Engineer: The target is the (S)-ureidoglycine aminohydrolase cupin domain-containing protein from Phlebopus sp. FC_14.

Target sequence: MPCHVKKAQSLFPTLTPVIHTFAIQELLGHAEKENPATFGIFTIDGGNPTSYNKLPFHGFVVVTEGQGFVEDLDKPGQSTTMEVGDILHVHPGTSFRWGSTTKCKGFYVHLKALGDPVFVNGLY

Starting antibody Fv, numbered sequentially along each chain: VH: EVQLVESGGNLVQPGGSLRLSCEVSGFTLKKFPMSWVRQAPGQGLEWLSIIKKDGKTHYAESVKDRFTISRPDSKNTLYLQMNSLRAEDTGTYFCARYELTSKEMKVVWGQGTTVTVSS VL: DIQMTQSPSSLSASVGDRVTITCQASQDVGQFLNWYQQKPGKAPKLLIYGGDFLATGVSSKFSGSGSGTHFTLTISSLQPEDIATYYCQQIYYKTLSFGGGTKVEIK

Backbone model:
């Protein structure tokens, strides 16, 4: 059984923006129909928050540096701080807003096939 | 200062070909996504094509297989090769540069070049 | 094929009026939608990007809202310099479709 280790630390500075404060890069995963998964890294710079309407899969986030926040848009005004070591689960169908006042970075898992679009900016 | 200058617009017969140029200054062209957009007289904007930083290209269905976007490495000029031209290709053609940073989006446009397809 | 439908196609309003323009996408584009202003004979100017972010140097009288398939551009107090055609553009998919435009005039 092969084990694959992806060295991610040097990749954070290379991230390409998705929208002005938010960047991601998919690193590992597979496109098998049973139990699809994609693992990647993200950064959030300080500034205006980003929102997404109705996530089509399960998303999980682990913060590894800095801090951010997340707000469920179906429960406006209830923003939750995310600090190092915190784990976020975003359920399918959730509309949410996220950002950072300073800087935040970490890892994510999307339960979707590797290469399927999400947070895709048609420009990049 | 960032500038985009389109050229090559002309009067051409149906079925003919034309190559538009977008000469850029103040930046390295291949570091940014670049688009062609046209506007027929009195009509709205129509997106035609994009070339991304990585060189991947995409086209509107209306021009697919007739138009080709390119940016040769040896030049700081974006091109649109237009073949099998039709009357409905008449309009003003703009090039646009998109820039998305961690702080903002900017879109820089040229002033356009006019193409007329008429017999 | 992502169709972007703007409404109304034209409108006429008085100076000082609040004006709202809508844009409907045929498929979910998330928040990846731009708004542009274009005056006759000129290139378009970016007003709003990413659904609701104001472009640098643009007056705060312009605001955007919406996500998914339904978006609005609002002009809080219409002035003569706002006479123009306004376009939405989705930037989520690889084909960066524009809406058909909304022509705004002063009564």
């Amino acid at each position: 059984m092969p084990c694959h280790v992806k060295k991610a630390q040097s990749l954070f500075p290379t991230l390409t923006p998705v929208i002005h404060t938010f960047a991601i890069q998919e690193l590992l995963g597979h496109a098998e129909k049973e139990n699809p998964a994609t693992f990647g890294i993200f950064t959030i710079d300080g500034g205006n928050p980003t929102s997404y309407n109705k996530l089509p899969f399960h998303g999980f986030v682990v913060v590894t540096e800095g801090q951010g926040f997340v707000e469920d848009l179906d429960k406006p005004g209830q923003s939750t701080t995310m600090e190092v070591g915190d784990i976020l689960h975003v359920h399918p169908g959730t509309s949410f807003r996220w950002g950072s006042t300073t800087k935040c970075k970490g890892f994510y898992v999307h339960l979707k096939a590797l290469g399927d679009p999400v947070f895709v900016n048609g420009l990049y | 200062e960032v500038q985009l200058v389109e050229s090559g617009g002309n009067l051409v017969q149906p079925g003919g070909s034309l190559r538009l140029s977008c000469e850029v200054s103040g930046f390295t062209l291949k570091k940014f996504p670049m688009s062609w957009v046209r506007q027929a007289p009195g009509q709205g904007l129509e997106w035609l094509s994009i070339i991304k930083k990585d060189g991947k290209t995409h086209y509107a269905e209306s021009v697919k297989d007739r138009f080709t976007i390119s940016r040769p490495d040896s030049k700081n000029t974006l091109y649109l090769q237009m073949n099998s031209l039709r009357a409905e290709d008449t309009g003003t053609y703009f090039c646009a540069r998109y820039e998305l940073t961690s702080k903002e989006m900017k879109v820089v446009w040229g002033q356009g070049t006019t193409v007329t397809v008429s017999s | 094929d992502i169709q972007m439908t703007q409404s109304p196609s034209s409108l006429s309003a008085s100076v000082g009026d609040r004006v709202t323009i809508t844009c409907q996408a045929s498929q979910d584009v998330g928040q990846f939608l731009n708004w542009y202003q274009q005056k006759p004979g000129k290139a378009p100017k970016l007003l709003i990007y990413g659904g609701d972010f104001l472009a640098t140097g643009v007056s705060s009288k312009f605001s955007g809202s919406g996500s998914g398939t339904h978006f609005t551009l609002t002009i809080s107090s219409l002035q003569p310099e706002d006479i123009a055609t306004y376009y939405c553009q989705q930037i989520y998919y690889k084909t960066l479709s524009f809406g058909g435009g909304t022509k705004v005039e002063i009564k």

All structures and shifts in binding here are predictions, not measurements.

The first variant combines heavy K52R, S102G and K103R with light Q31T. Heavy Lys52 hydrogen-bonds to the target's Gly122 backbone and lies against Leu123 and Tyr124. Heavy Ser102 bonds to target His20 and Asp45, heavy Lys103 grazes that histidine, and light Gln31 bonds to target Ser51. Would these changes alter binding?

Analyst: Yes, it is predicted to weaken. No reliable pose emerges, so the cause is unclear. The starting design remains the baseline.

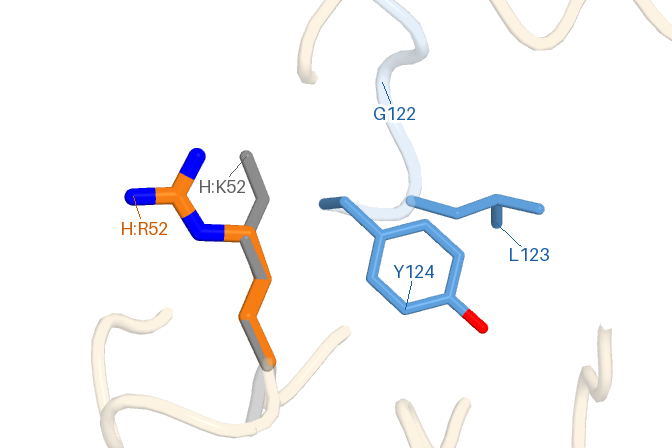
Heavy K52R is overlaid on the baseline pose near target Gly122, Leu123 and Tyr124, with the old side chain gray, the new one orange and the target blue. These views use one predicted model apiece and draw its polar contacts as dashes; some don't hold up in repeat predictions, and the text doesn't count them.

Engineer: Take heavy E99W with light Y92E. Heavy Glu99 brushes target Tyr124. Light Tyr92 hydrogen-bonds to target Tyr52, rests on Val120 and pairs backbones with Gly122. Which binds more tightly, variant or baseline?

Analyst: The baseline, as modelled. The variant's placement is uncertain, and neither change can be blamed separately.

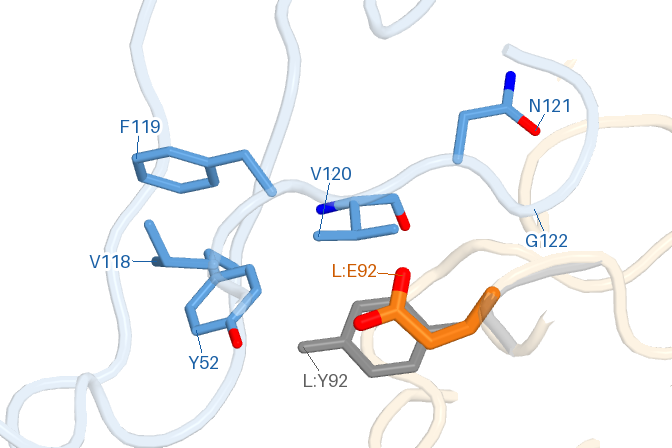
Light Y92E is overlaid on the baseline pose near target Tyr52, Val120 and Gly122.

Engineer: True or false: light Y92V alone, replacing that same tyrosine, would favor binding.

Analyst: False; predicted binding is about the same, so the baseline stays. Valine keeps the backbone bond to target Gly122 but gives up Tyr52 and Val120. Elsewhere, heavy Leu100 gains target Val18, and heavy Lys52 loses its bond to target Gly122. The tyrosine's side-chain contacts apparently add little on balance.

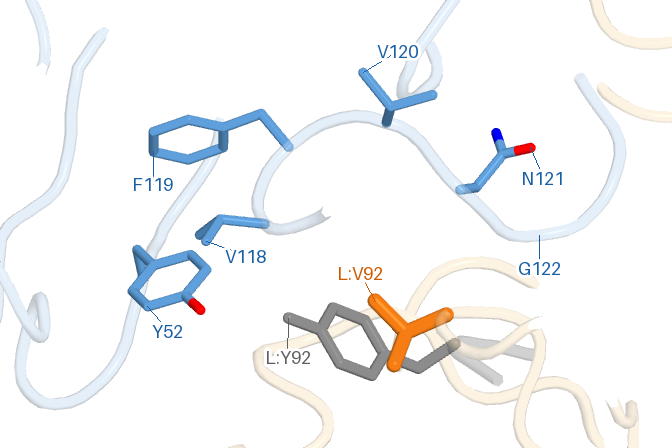
Light Y92V is shown with target Tyr52, Val120 and Gly122.

Engineer: Light Gln31 bonds to both the backbone and side chain of target Ser51. Light Ile91 pairs backbones with target Gly122 and touches Leu123. Does light Q31Y with I91E reduce affinity?

Analyst: Yes, computed affinity falls, with no dependable pose. A charge beside the target's nonpolar Leu123 could be costly, but the two changes aren't separated.

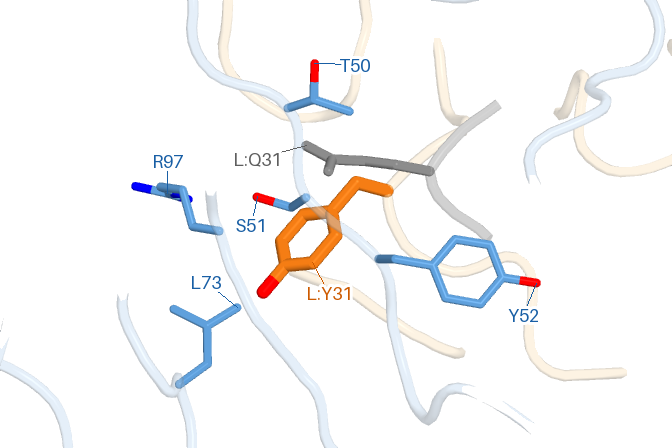
Light Q31Y is shown with target Thr50, Ser51 and Tyr52.

Engineer: Heavy Pro33 sits against target Leu123 and Tyr124, while heavy Glu99 only skims the latter. Does heavy P33W with E99V make a better binder?

Analyst: No, a worse one by prediction. Its contacts are unresolved. Tryptophan may be too bulky for the proline's space, though the valine could also be responsible.

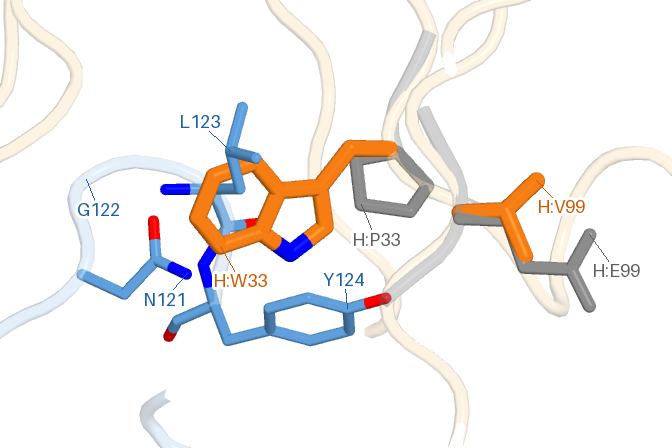
Heavy P33W and E99V are overlaid on the baseline pose near target Leu123 and Tyr124.

Engineer: Light Phe53 contacts target His20, Asn48 and Pro49, and light Leu96 meets target Gly122. Would light F53W with L96E bind any differently?

Analyst: Yes, it is expected to bind more weakly, and it has no clear placement. Either a larger ring or a charge replacing a nonpolar contact might disturb the fit.

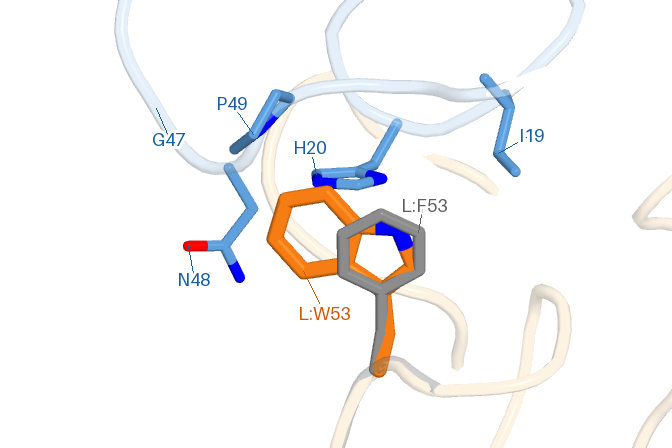
Light F53W is overlaid on the baseline pose near target His20, Asn48 and Pro49.

Engineer: Light Q31R alone replaces the glutamine bonded to target Ser51. Which binds more tightly, this variant or the baseline?

Analyst: The predictions favor the baseline. Arginine's contacts can't be assigned, but glutamine's compact amide both donates and accepts hydrogen bonds, which may suit this polar strand better than a long, charged donor.

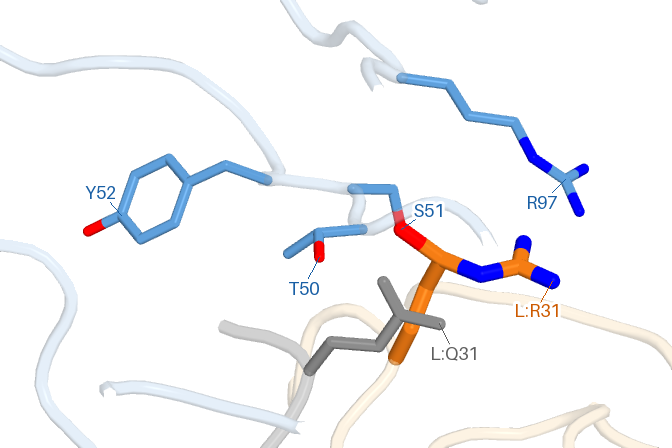
Light Q31R is shown with target Ser51, Tyr52 and Arg97.

Engineer: Consider heavy S102R with light F53N, Y92V and L96R. On the target, the old serine bonds to His20 and Asp45, the phenylalanine covers His20, Asn48 and Pro49, and the tyrosine and leucine both meet Gly122. True or false: this set would favor binding.

Analyst: False; it is predicted to disfavor binding, and no trustworthy pose shows why. Light Y92V is neutral alone, which suggests the other changes or their combination are at fault.

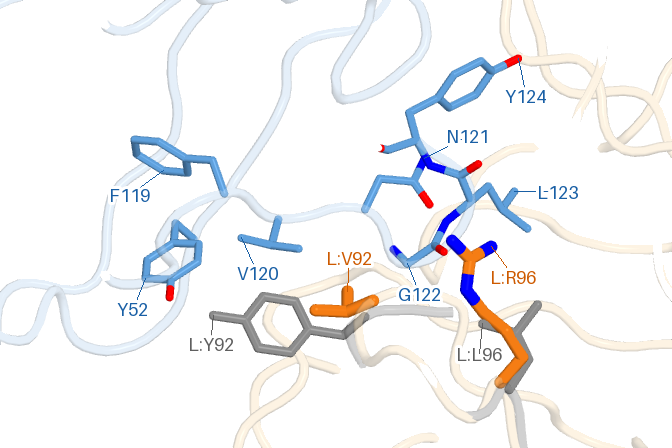
Light Y92V and L96R are overlaid on the baseline pose near target Tyr52, Gly122 and Leu123.

Engineer: Heavy K52T removes the lysine that reaches target Gly122, Leu123 and Tyr124. Does it reduce affinity?

Analyst: Yes, modelled affinity drops. The pose is uncertain, but short, branched threonine probably can't reach along the target's C-terminal tail as lysine does.

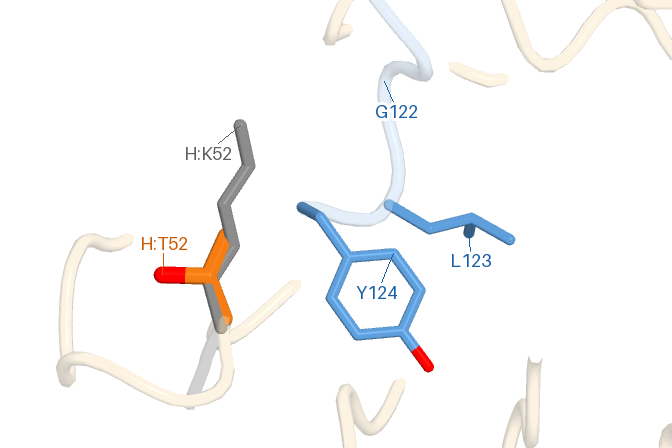
Heavy K52T is overlaid on the baseline pose near target Gly122, Leu123 and Tyr124.

Engineer: Take heavy L100M and S102H with light G30V and G51F. Heavy Leu100 contacts target Pro17, Ile19 and Tyr124, heavy Ser102 bonds to target His20 and Asp45, and neither glycine has a steady contact. Does this make a better binder?

Analyst: Yes, by prediction, and it becomes the baseline. Heavy Met100 keeps target Pro17, Ile19 and a backbone bond to Tyr124, while heavy His102 loses the serine's bonds. Light Val30 now meets target Tyr52, and light Phe51 meets target Ser51. Heavy Lys52 lets go of target Gly122 and Tyr124, and light Phe32 of target Ile19. The added packing may outweigh these losses, but no single change can take the credit.

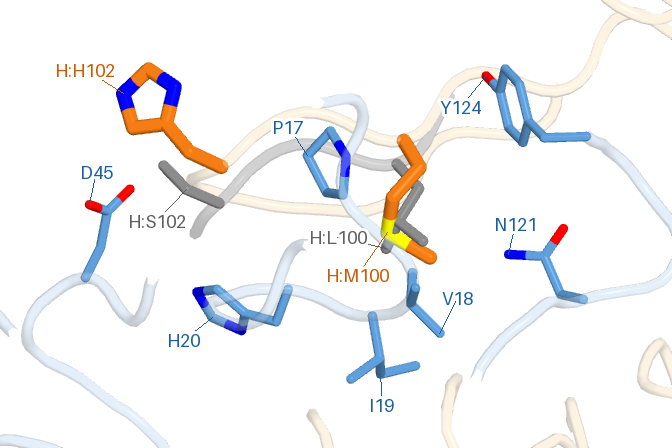
Heavy L100M and S102H are shown with target Pro17, Ile19, His20, Asp45 and Tyr124.

Engineer: In this baseline, heavy Tyr98 leans on target Leu123, and light Phe53 on target Ile19, His20 and Asn48. Would heavy Y98P with light F53N bind any differently?

Analyst: Yes, far more weakly in the predictions, with no settled pose. Losing two aromatic contacts is a plausible cause, and proline might also distort CDR-H3.

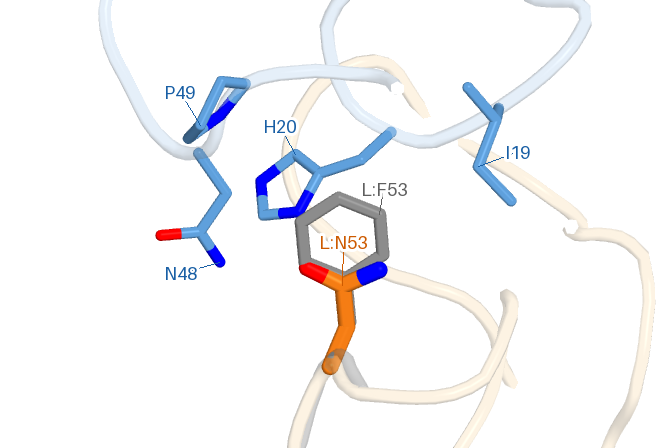
Light F53N is overlaid on the baseline pose near target Ile19, His20 and Asn48.

Engineer: Heavy Lys53 now only grazes target Tyr124, and light Tyr92 has just its backbone bond to target Gly122. Compare heavy K53R plus light Y92H with the baseline: which binds more tightly?

Analyst: The variant, by a large predicted margin, so it becomes the baseline. Heavy Arg53 lies against target Tyr124. Light His92 keeps the backbone bond, nestles against target Pro117, Val118 and Val120, and hydrogen-bonds to the Val120 backbone. Heavy Lys52, Met100 and His102 gain target Tyr124, His20 and Asn48 respectively, while light Phe53 and Leu96 lose target Asn48 and Gly122. Histidine's small polar ring may fit this loop closely, and arginine's flat end suits an aromatic partner, but their shares are unknown.

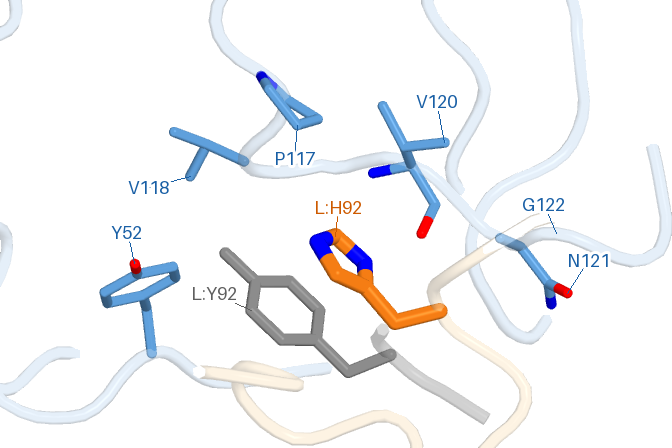
Light Y92H is shown with target Pro117, Val118, Val120 and Gly122.

Engineer: Heavy His102 touches target Gly47 and pairs backbones with Asn48. True or false: heavy H102S would favor binding.

Analyst: True, as computed, and the change carries forward. Serine keeps the backbone bond to target Asn48 and drops the Gly47 contact. The contacts don't explain the gain, though a smaller side chain may sit more easily against this loop.

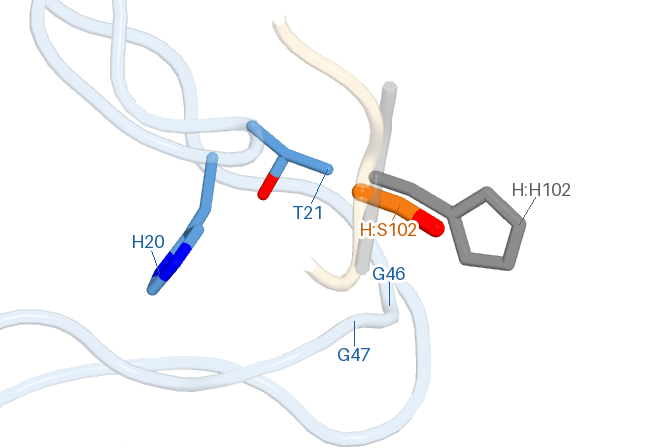
Heavy H102S is shown with target His20, Thr21, Gly46 and Gly47.

Engineer: Light Val30 rests on target Tyr52 and Val118, while light Phe51 scarcely reaches target Asn53. Does light V30G with F51L reduce affinity?

Analyst: No, it raises predicted affinity, and both changes are kept. Light Gly30 only brushes target Tyr52, but light Leu51 settles against target Asn53. Heavy Lys103 gains target Asn48, and target Ile19 trades light Tyr49 for light Phe32. Trimming bulk may let neighboring residues seat better, though neither change is isolated.

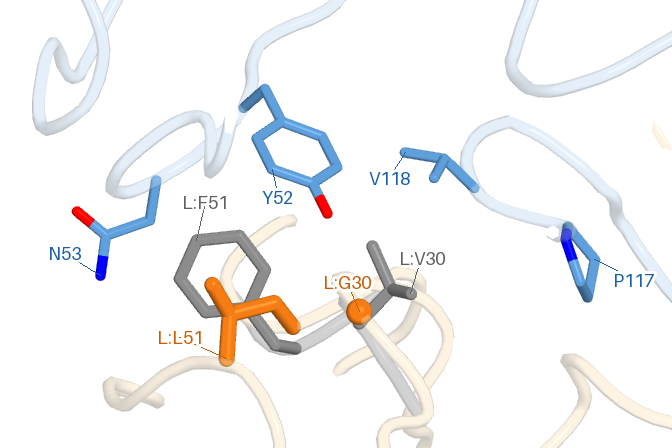
Light V30G and F51L are shown with target Tyr52, Asn53 and Val118.

Engineer: Which design is best overall?

Analyst: This latest baseline, which is predicted to bind far better than the start and has a confidently modelled interface. It carries heavy K53R and L100M with light G51L and Y92H.

Final sequence: VH: EVQLVESGGNLVQPGGSLRLSCEVSGFTLKKFPMSWVRQAPGQGLEWLSIIKRDGKTHYAESVKDRFTISRPDSKNTLYLQMNSLRAEDTGTYFCARYEMTSKEMKVVWGQGTTVTVSS VL: DIQMTQSPSSLSASVGDRVTITCQASQDVGQFLNWYQQKPGKAPKLLIYGLDFLATGVSSKFSGSGSGTHFTLTISSLQPEDIATYYCQQIHYKTLSFGGGTKVEIK

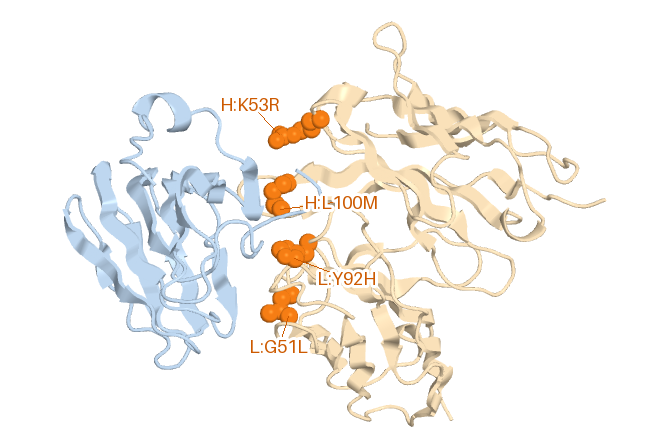
The whole final complex shows the target in pale blue and the binder in pale orange, with side chains that differ from the start as orange spheres.

Engineer: What does this target want from a binder?

Analyst: The predictions favor enclosing its C-terminal tail. Heavy Pro33, Ile50, Tyr98 and Met105 and light Leu96 supply nonpolar surface around target Leu123, while the long side chains of heavy Lys52 and Arg53 reach target Tyr124. Light Ile91 and His92 pair backbones with target Gly122, and the histidine adds packing and hydrogen bonds along the preceding loop.

Around target Ile19 and His20, they favor aromatic or flexible nonpolar groups: light Phe32, Tyr49 and Phe53, and heavy Met100. A small serine at heavy 102 suits the backbone bond to target Asn48, while light Gln31's amide and the medium-sized light Leu51 meet target Asn53.

The clearest things to avoid are threonine at heavy 52, arginine at light 31 and histidine in place of serine at heavy 102. Charges at light 91, 92 or 96, bulk at heavy 33, and especially losing the rings at heavy 98 and light 53 also look unfavorable, though that evidence comes only from combined changes.